# Mutating a nanobody against a DUF4160 protein

The target was a bacterial DUF4160 domain-containing protein.

Target sequence: MSPTVFRKAGYRFFFISREEERMHVHVVSADGEAKFWLKPNIELARNYRYPVPQLRYIKALIEEQYDELTGAWRGYFRR

Starting nanobody, numbered sequentially along the chain: QVQLVESGGGLVQAGGSLRLSCAASRSIASLLFIGWYRQAPGKQRELVADIWNDGITFYADSVKGRFTIARDNAKNTAYLQMNSLKPEDTAVYYCNAFDDDSSFGNLWGQGTQVTVSS

All structures and binding effects here were computed, and confirming them would take experiments.

## The CDR loops and the target's strands

Trial 1 made T57I+F104V, and the variant was predicted to bind more strongly than the starting nanobody. Position 57 in CDR2 had no lasting target contact with either side chain, while V104 in CDR3 rested against target Y48 as phenylalanine had. These contacts did not explain the gain, but both mutations entered the template, the design on which further mutations were made.

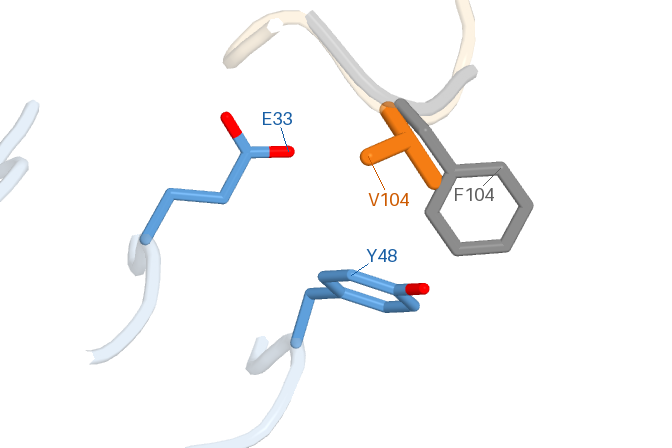
F104V beside target E33 and Y48, with the old side chain gray, the new one orange and target residues blue. These views use one predicted model apiece and draw its polar contacts as dashes; the text counts only contacts that most of the models share.

Under F33D+F58R in trial 2, predicted binding was far worse. The binder's F33 had lain against target R12, F14 and V28, and its F58 against target R7; the variant could not be placed reliably. Burying aspartate among nonpolar groups or bringing arginine beside another positive charge could each have been costly.

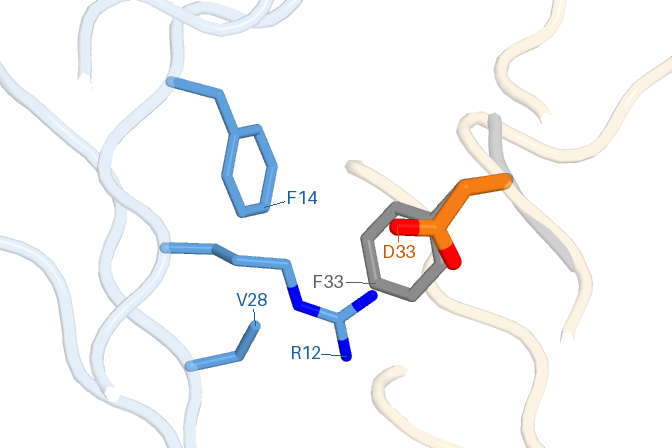
F33D overlaid on the template's pose, with target R12, F14 and V28.

Against the template, L32T+S103Q in trial 3 lost heavily on predicted affinity. T32 in CDR1 still met target F14, but Q103 in CDR3 only grazed target R46, with which serine had made a backbone hydrogen bond. Either that lost bond or threonine's smaller nonpolar surface might have been responsible.

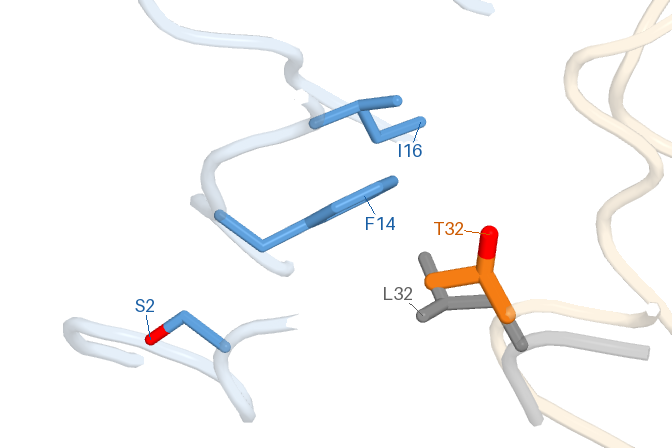
L32T near target S2, F14 and I16.

Owing to F98I in trial 4, the modelled complex weakened greatly. F98 in CDR3 had covered target F14, I16 and V28, and with isoleucine no dependable binding arrangement emerged. Both residues are hydrophobic, so the ring's reach and flat shape probably mattered.

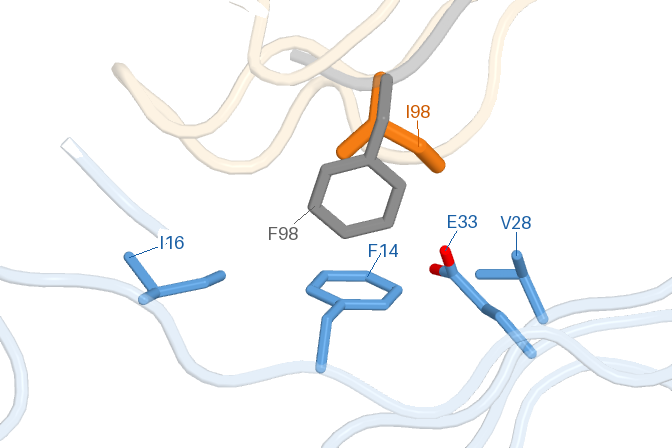
F98I overlaid on the template's pose, with target F14, I16, V28 and E33.

The L32F variant of trial 5 was predicted to bind far less strongly. Leucine had sat against target F14, whereas phenylalanine left the complex uncertain. Aromatic rings often pair well, but this position may have lacked room for one.

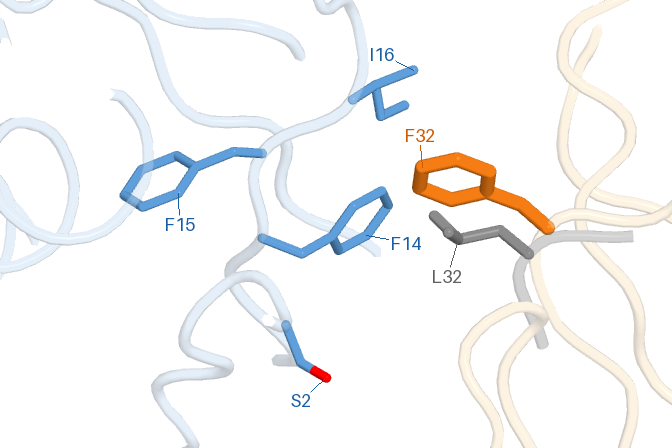
L32F near target S2, F14, F15 and I16.

Under F33S+N106R in trial 6, computed binding was much worse, and the binder's placement was unreliable. Serine removed the ring that had met target R12, F14 and V28. Arginine replaced a CDR3 asparagine that had touched target V28 and E33 and made hydrogen bonds involving the backbone at target S29 and E33. Either disruption might have sufficed.

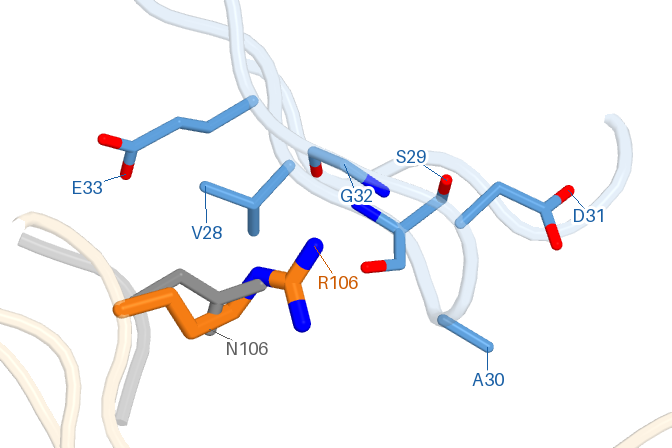
N106R overlaid on the template's pose, along target V28 through E33.

In trial 7, L32D+N53L fell far below the template in predicted affinity. The binder's L32 had leaned on target F14, while N53 only brushed target S2. The variant gave no trustworthy structure; a charge beside the target's ring was a plausible cause, although N53L was not tested separately.

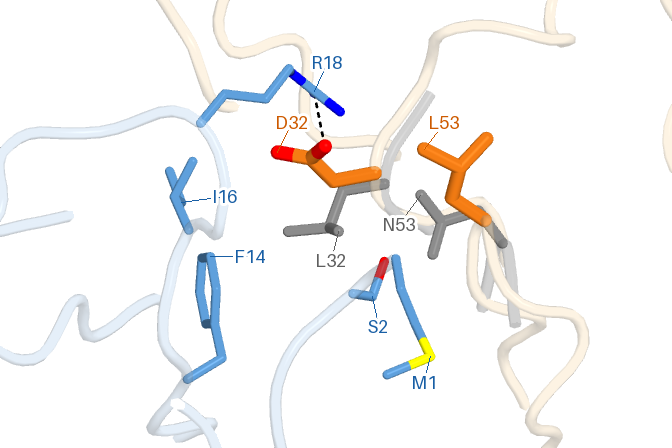
L32D+N53L with target M1, S2, F14, I16 and R18.

## Around the target's arginines

With D100N in trial 8, the modelled complex weakened sharply. D100 in CDR3 had touched target I16 and formed a salt bridge with target R18, and the variant could not be confidently positioned. Asparagine is about the same size as aspartate but neutral, which pointed to the charge as the important feature.

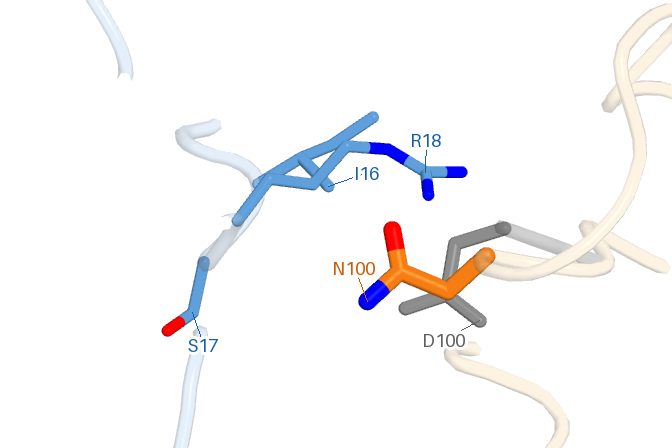
D100N beside target I16, S17 and R18.

The D50Y+D54I variant of trial 9 was expected to bind much less strongly. In CDR2, D50 had formed salt bridges with target R7 and R12, and D54 had touched target M1. No reliable complex remained to inspect. Losing the salt bridges seemed the likelier cause, though this pair could not establish it.

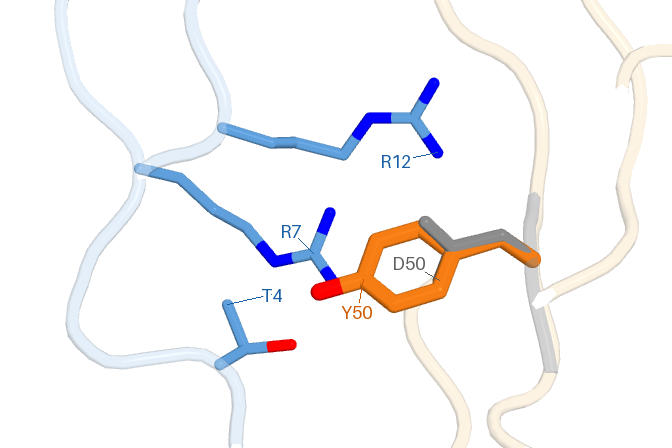
D50Y overlaid on the template's pose, with target T4, R7 and R12.

Under D100G in trial 10, predicted binding was far worse. Glycine kept neither the packing against target I16 nor the salt bridge to target R18, and the binder's neighboring D101 also lost its bridge to that arginine. Like D100N, this suggested a need for negative charge at position 100.

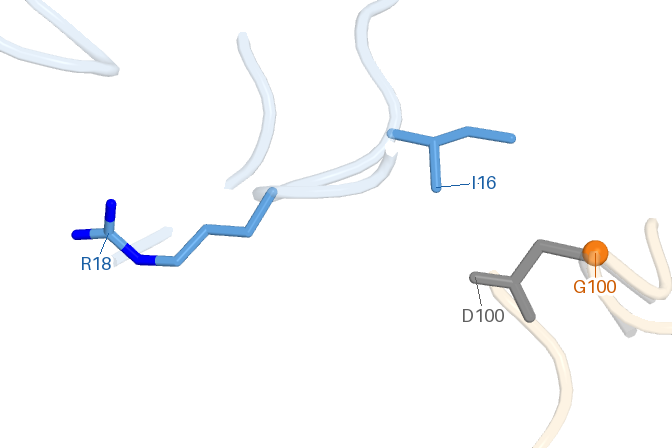
D100G beside target I16 and R18.

Against the template, F58W+N96Y in trial 11 lost by a wide margin on computed affinity. The binder's F58 had rested on target R7, and its N96 had hydrogen-bonded to target R12. The larger replacements may have crowded these arginines, but the structure was too uncertain to show it.

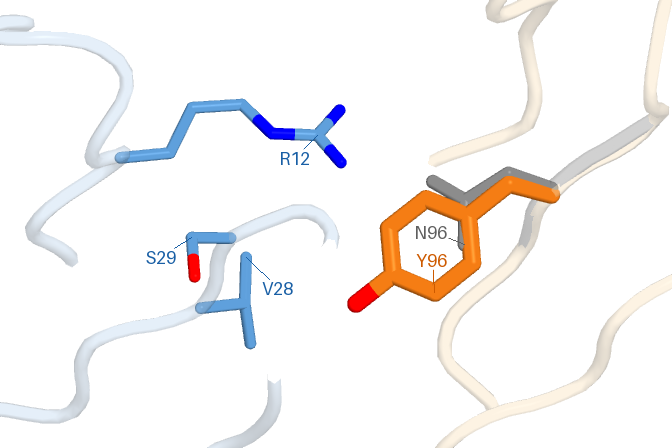
N96Y overlaid on the template's pose, with target R12, V28 and S29.

Owing to F58Y+S103N in trial 12, the modelled complex weakened greatly. The original residues had contacted target R7 and R46, respectively, and the variant had no convincing placement. Both mutations were chemically modest, and the contacts did not explain so large a loss.

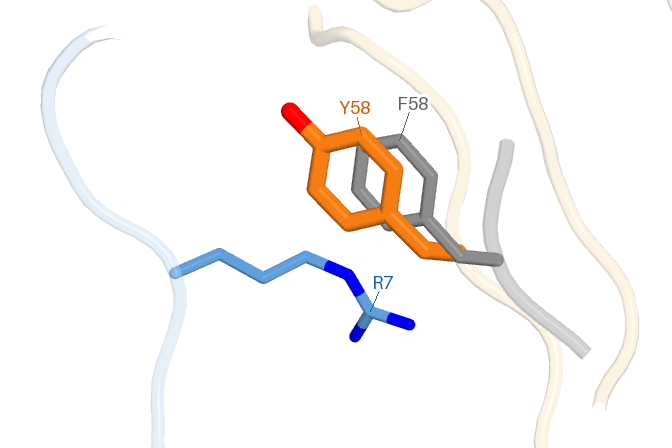
F58Y beside target R7.

## The target's N-terminus and strand face

The I56E+N106Q variant of trial 13 was predicted to bind more strongly and became the template. In CDR2, E56 reached target S2, where isoleucine had made no stable contact. Q106 stopped packing against target E33 but kept asparagine's other contacts and added a hydrogen bond to the backbone of target G32, plausibly through its longer reach. Elsewhere, binder D54 met target P3 and binder D101 lost its salt bridge to target R18. Neither mutation could be credited alone.

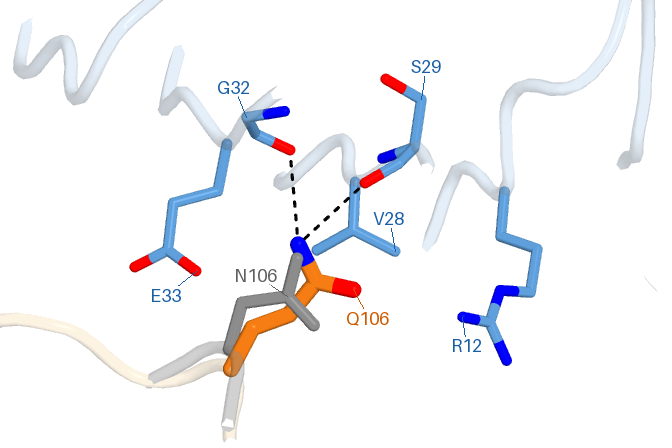
N106Q with target R12, V28, S29, G32 and E33.

Under F98I, repeated on this new template in trial 14, predicted binding was again far worse. Isoleucine only skimmed target F14 and V28 and missed I16. Binder F33 also lost target F14, D54 lost target P3, and D100 lost target I16, suggesting that the ring helped seat the surrounding interface.

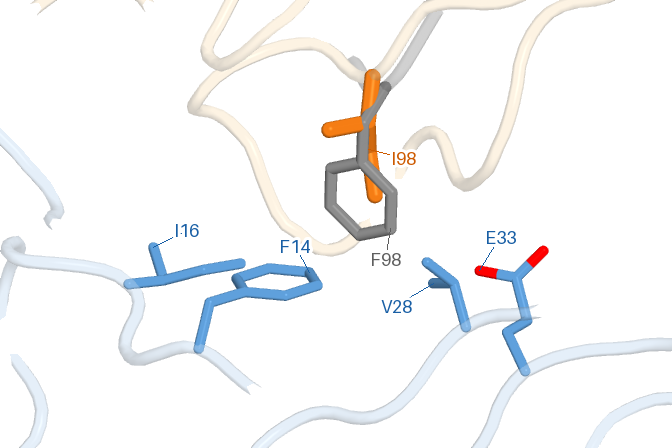
F98I among target F14, I16, V28 and E33.

In trial 15, D54T beat the template on predicted affinity and was carried forward. Aspartate had rested against target P3, whereas threonine both packed against target T4 and hydrogen-bonded to it, a role suited to its methyl and hydroxyl groups. Binder E56 also gained packing there, with hydrogen bonds to the side chain and backbone of target T4. This small network probably accounted for the gain.

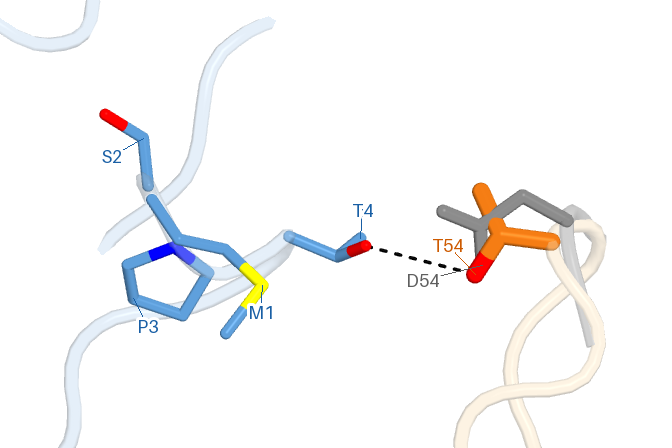
D54T beside target M1, S2, P3 and T4.

Owing to F98L+G105H in trial 16, the modelled complex weakened. L98 retained target F14 but lost I16 and V28. H105 hydrogen-bonded to target E33, as glycine had through the backbone, and touched target Y48, while binder Q106 gained packing against E33. However, binder F33, E56 and D100 lost packing against target F14, T4 and I16, respectively. The additions apparently did not cover the losses.

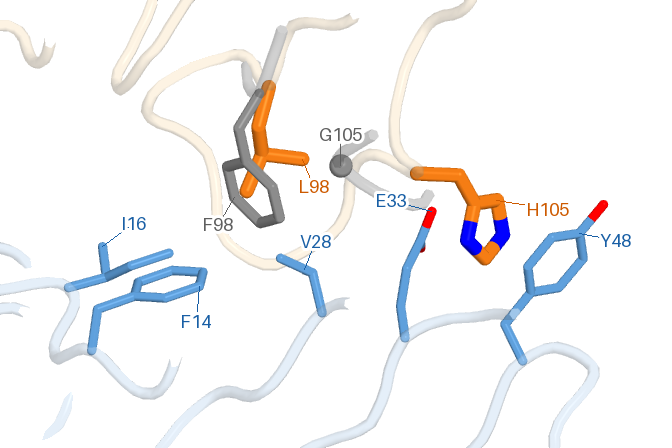
F98L+G105H with target F14, I16, V28, E33 and Y48.

The F58Y+F98I variant of trial 17 was predicted to bind far less strongly. Y58 still lay against target R7, but I98 held only target F14. Binder W52 and E56 lost contacts with target T4, although S102 and Q106 gained packing against target I16 and E33, respectively. Given its effect alone, F98I was probably enough to explain the result.

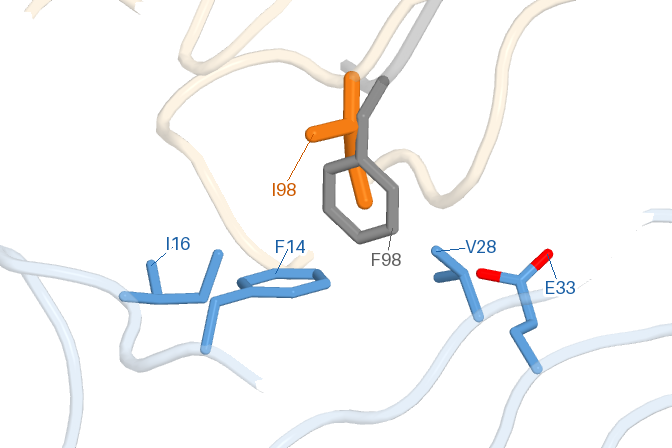
F98I near target F14, I16, V28 and E33.

## CDR2 opposite target R7 and R12

Under D50Q in trial 18, computed binding was far worse. Aspartate had paired with target R7 and R12, and with glutamine no reliable arrangement was found. Glutamine can form hydrogen bonds but is neutral and longer, so the site appeared to favor a compact negative charge.

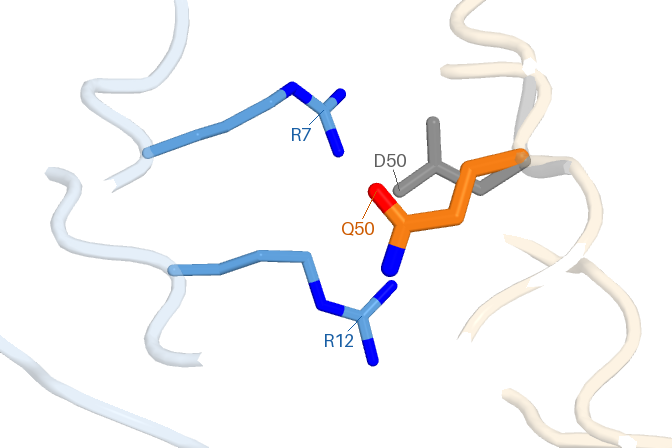
D50Q overlaid on the template's pose, with target R7 and R12.

Against the template, D50W+S103V in trial 19 lost heavily on predicted affinity, leaving the complex uncertain. Tryptophan put a bulky neutral ring where the salt bridges to target R7 and R12 had been, and valine may have disturbed the backbone hydrogen bond to target R46. The result agreed with D50Q without separating the mutations.

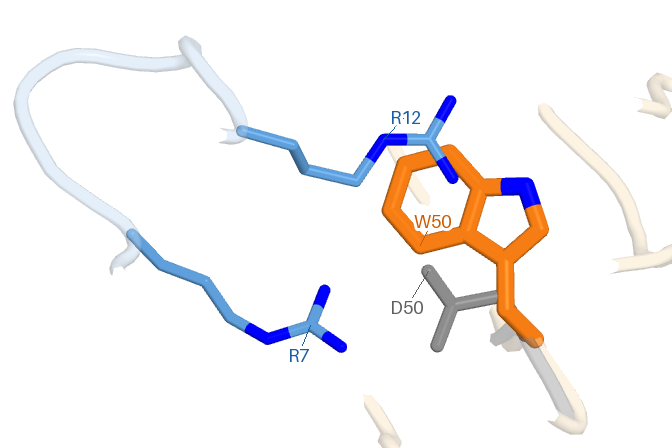
D50W overlaid on the template's pose, with target R7 and R12.

## The whole interface

The best design carried D54T+I56E+T57I+F104V+N106Q. It was predicted to bind far better than the starting nanobody, with a confidently modelled interface.

Final sequence: QVQLVESGGGLVQAGGSLRLSCAASRSIASLLFIGWYRQAPGKQRELVADIWNTGEIFYADSVKGRFTIARDNAKNTAYLQMNSLKPEDTAVYYCNAFDDDSSVGQLWGQGTQVTVSS

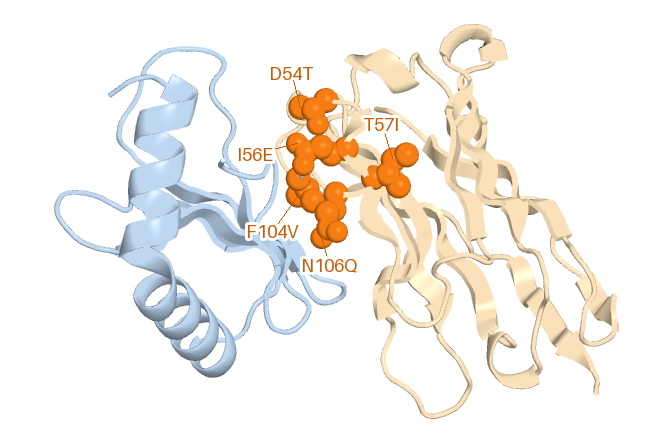
The final complex, with the target pale blue, the binder pale orange and side chains that differ from the start as orange spheres.

The predictions favored a closely fitted hydrophobic center flanked by acidic residues. Binder L32, F33, W52 and F98 gathered around target F14, with F98 also spanning target I16 and V28. Single mutations supported phenylalanine at 98, leucine over phenylalanine at 32, and aspartate at both 50, facing target R7 and R12, and 100, facing target R18.

At the edges, the predictions favored hydrogen-bonding side chains: binder T54 and E56 at target T4, and Q106 along the target's backbone. Of these mutations, only D54T was isolated. Binder F33, F58, N96 and S103 seemed worth retaining, although they were changed only in pairs. The changes to avoid, by these predictions, were neutralizing binder D50 or D100, trading the F98 ring for an aliphatic side chain, and making position 32 bulkier or, less certainly, polar.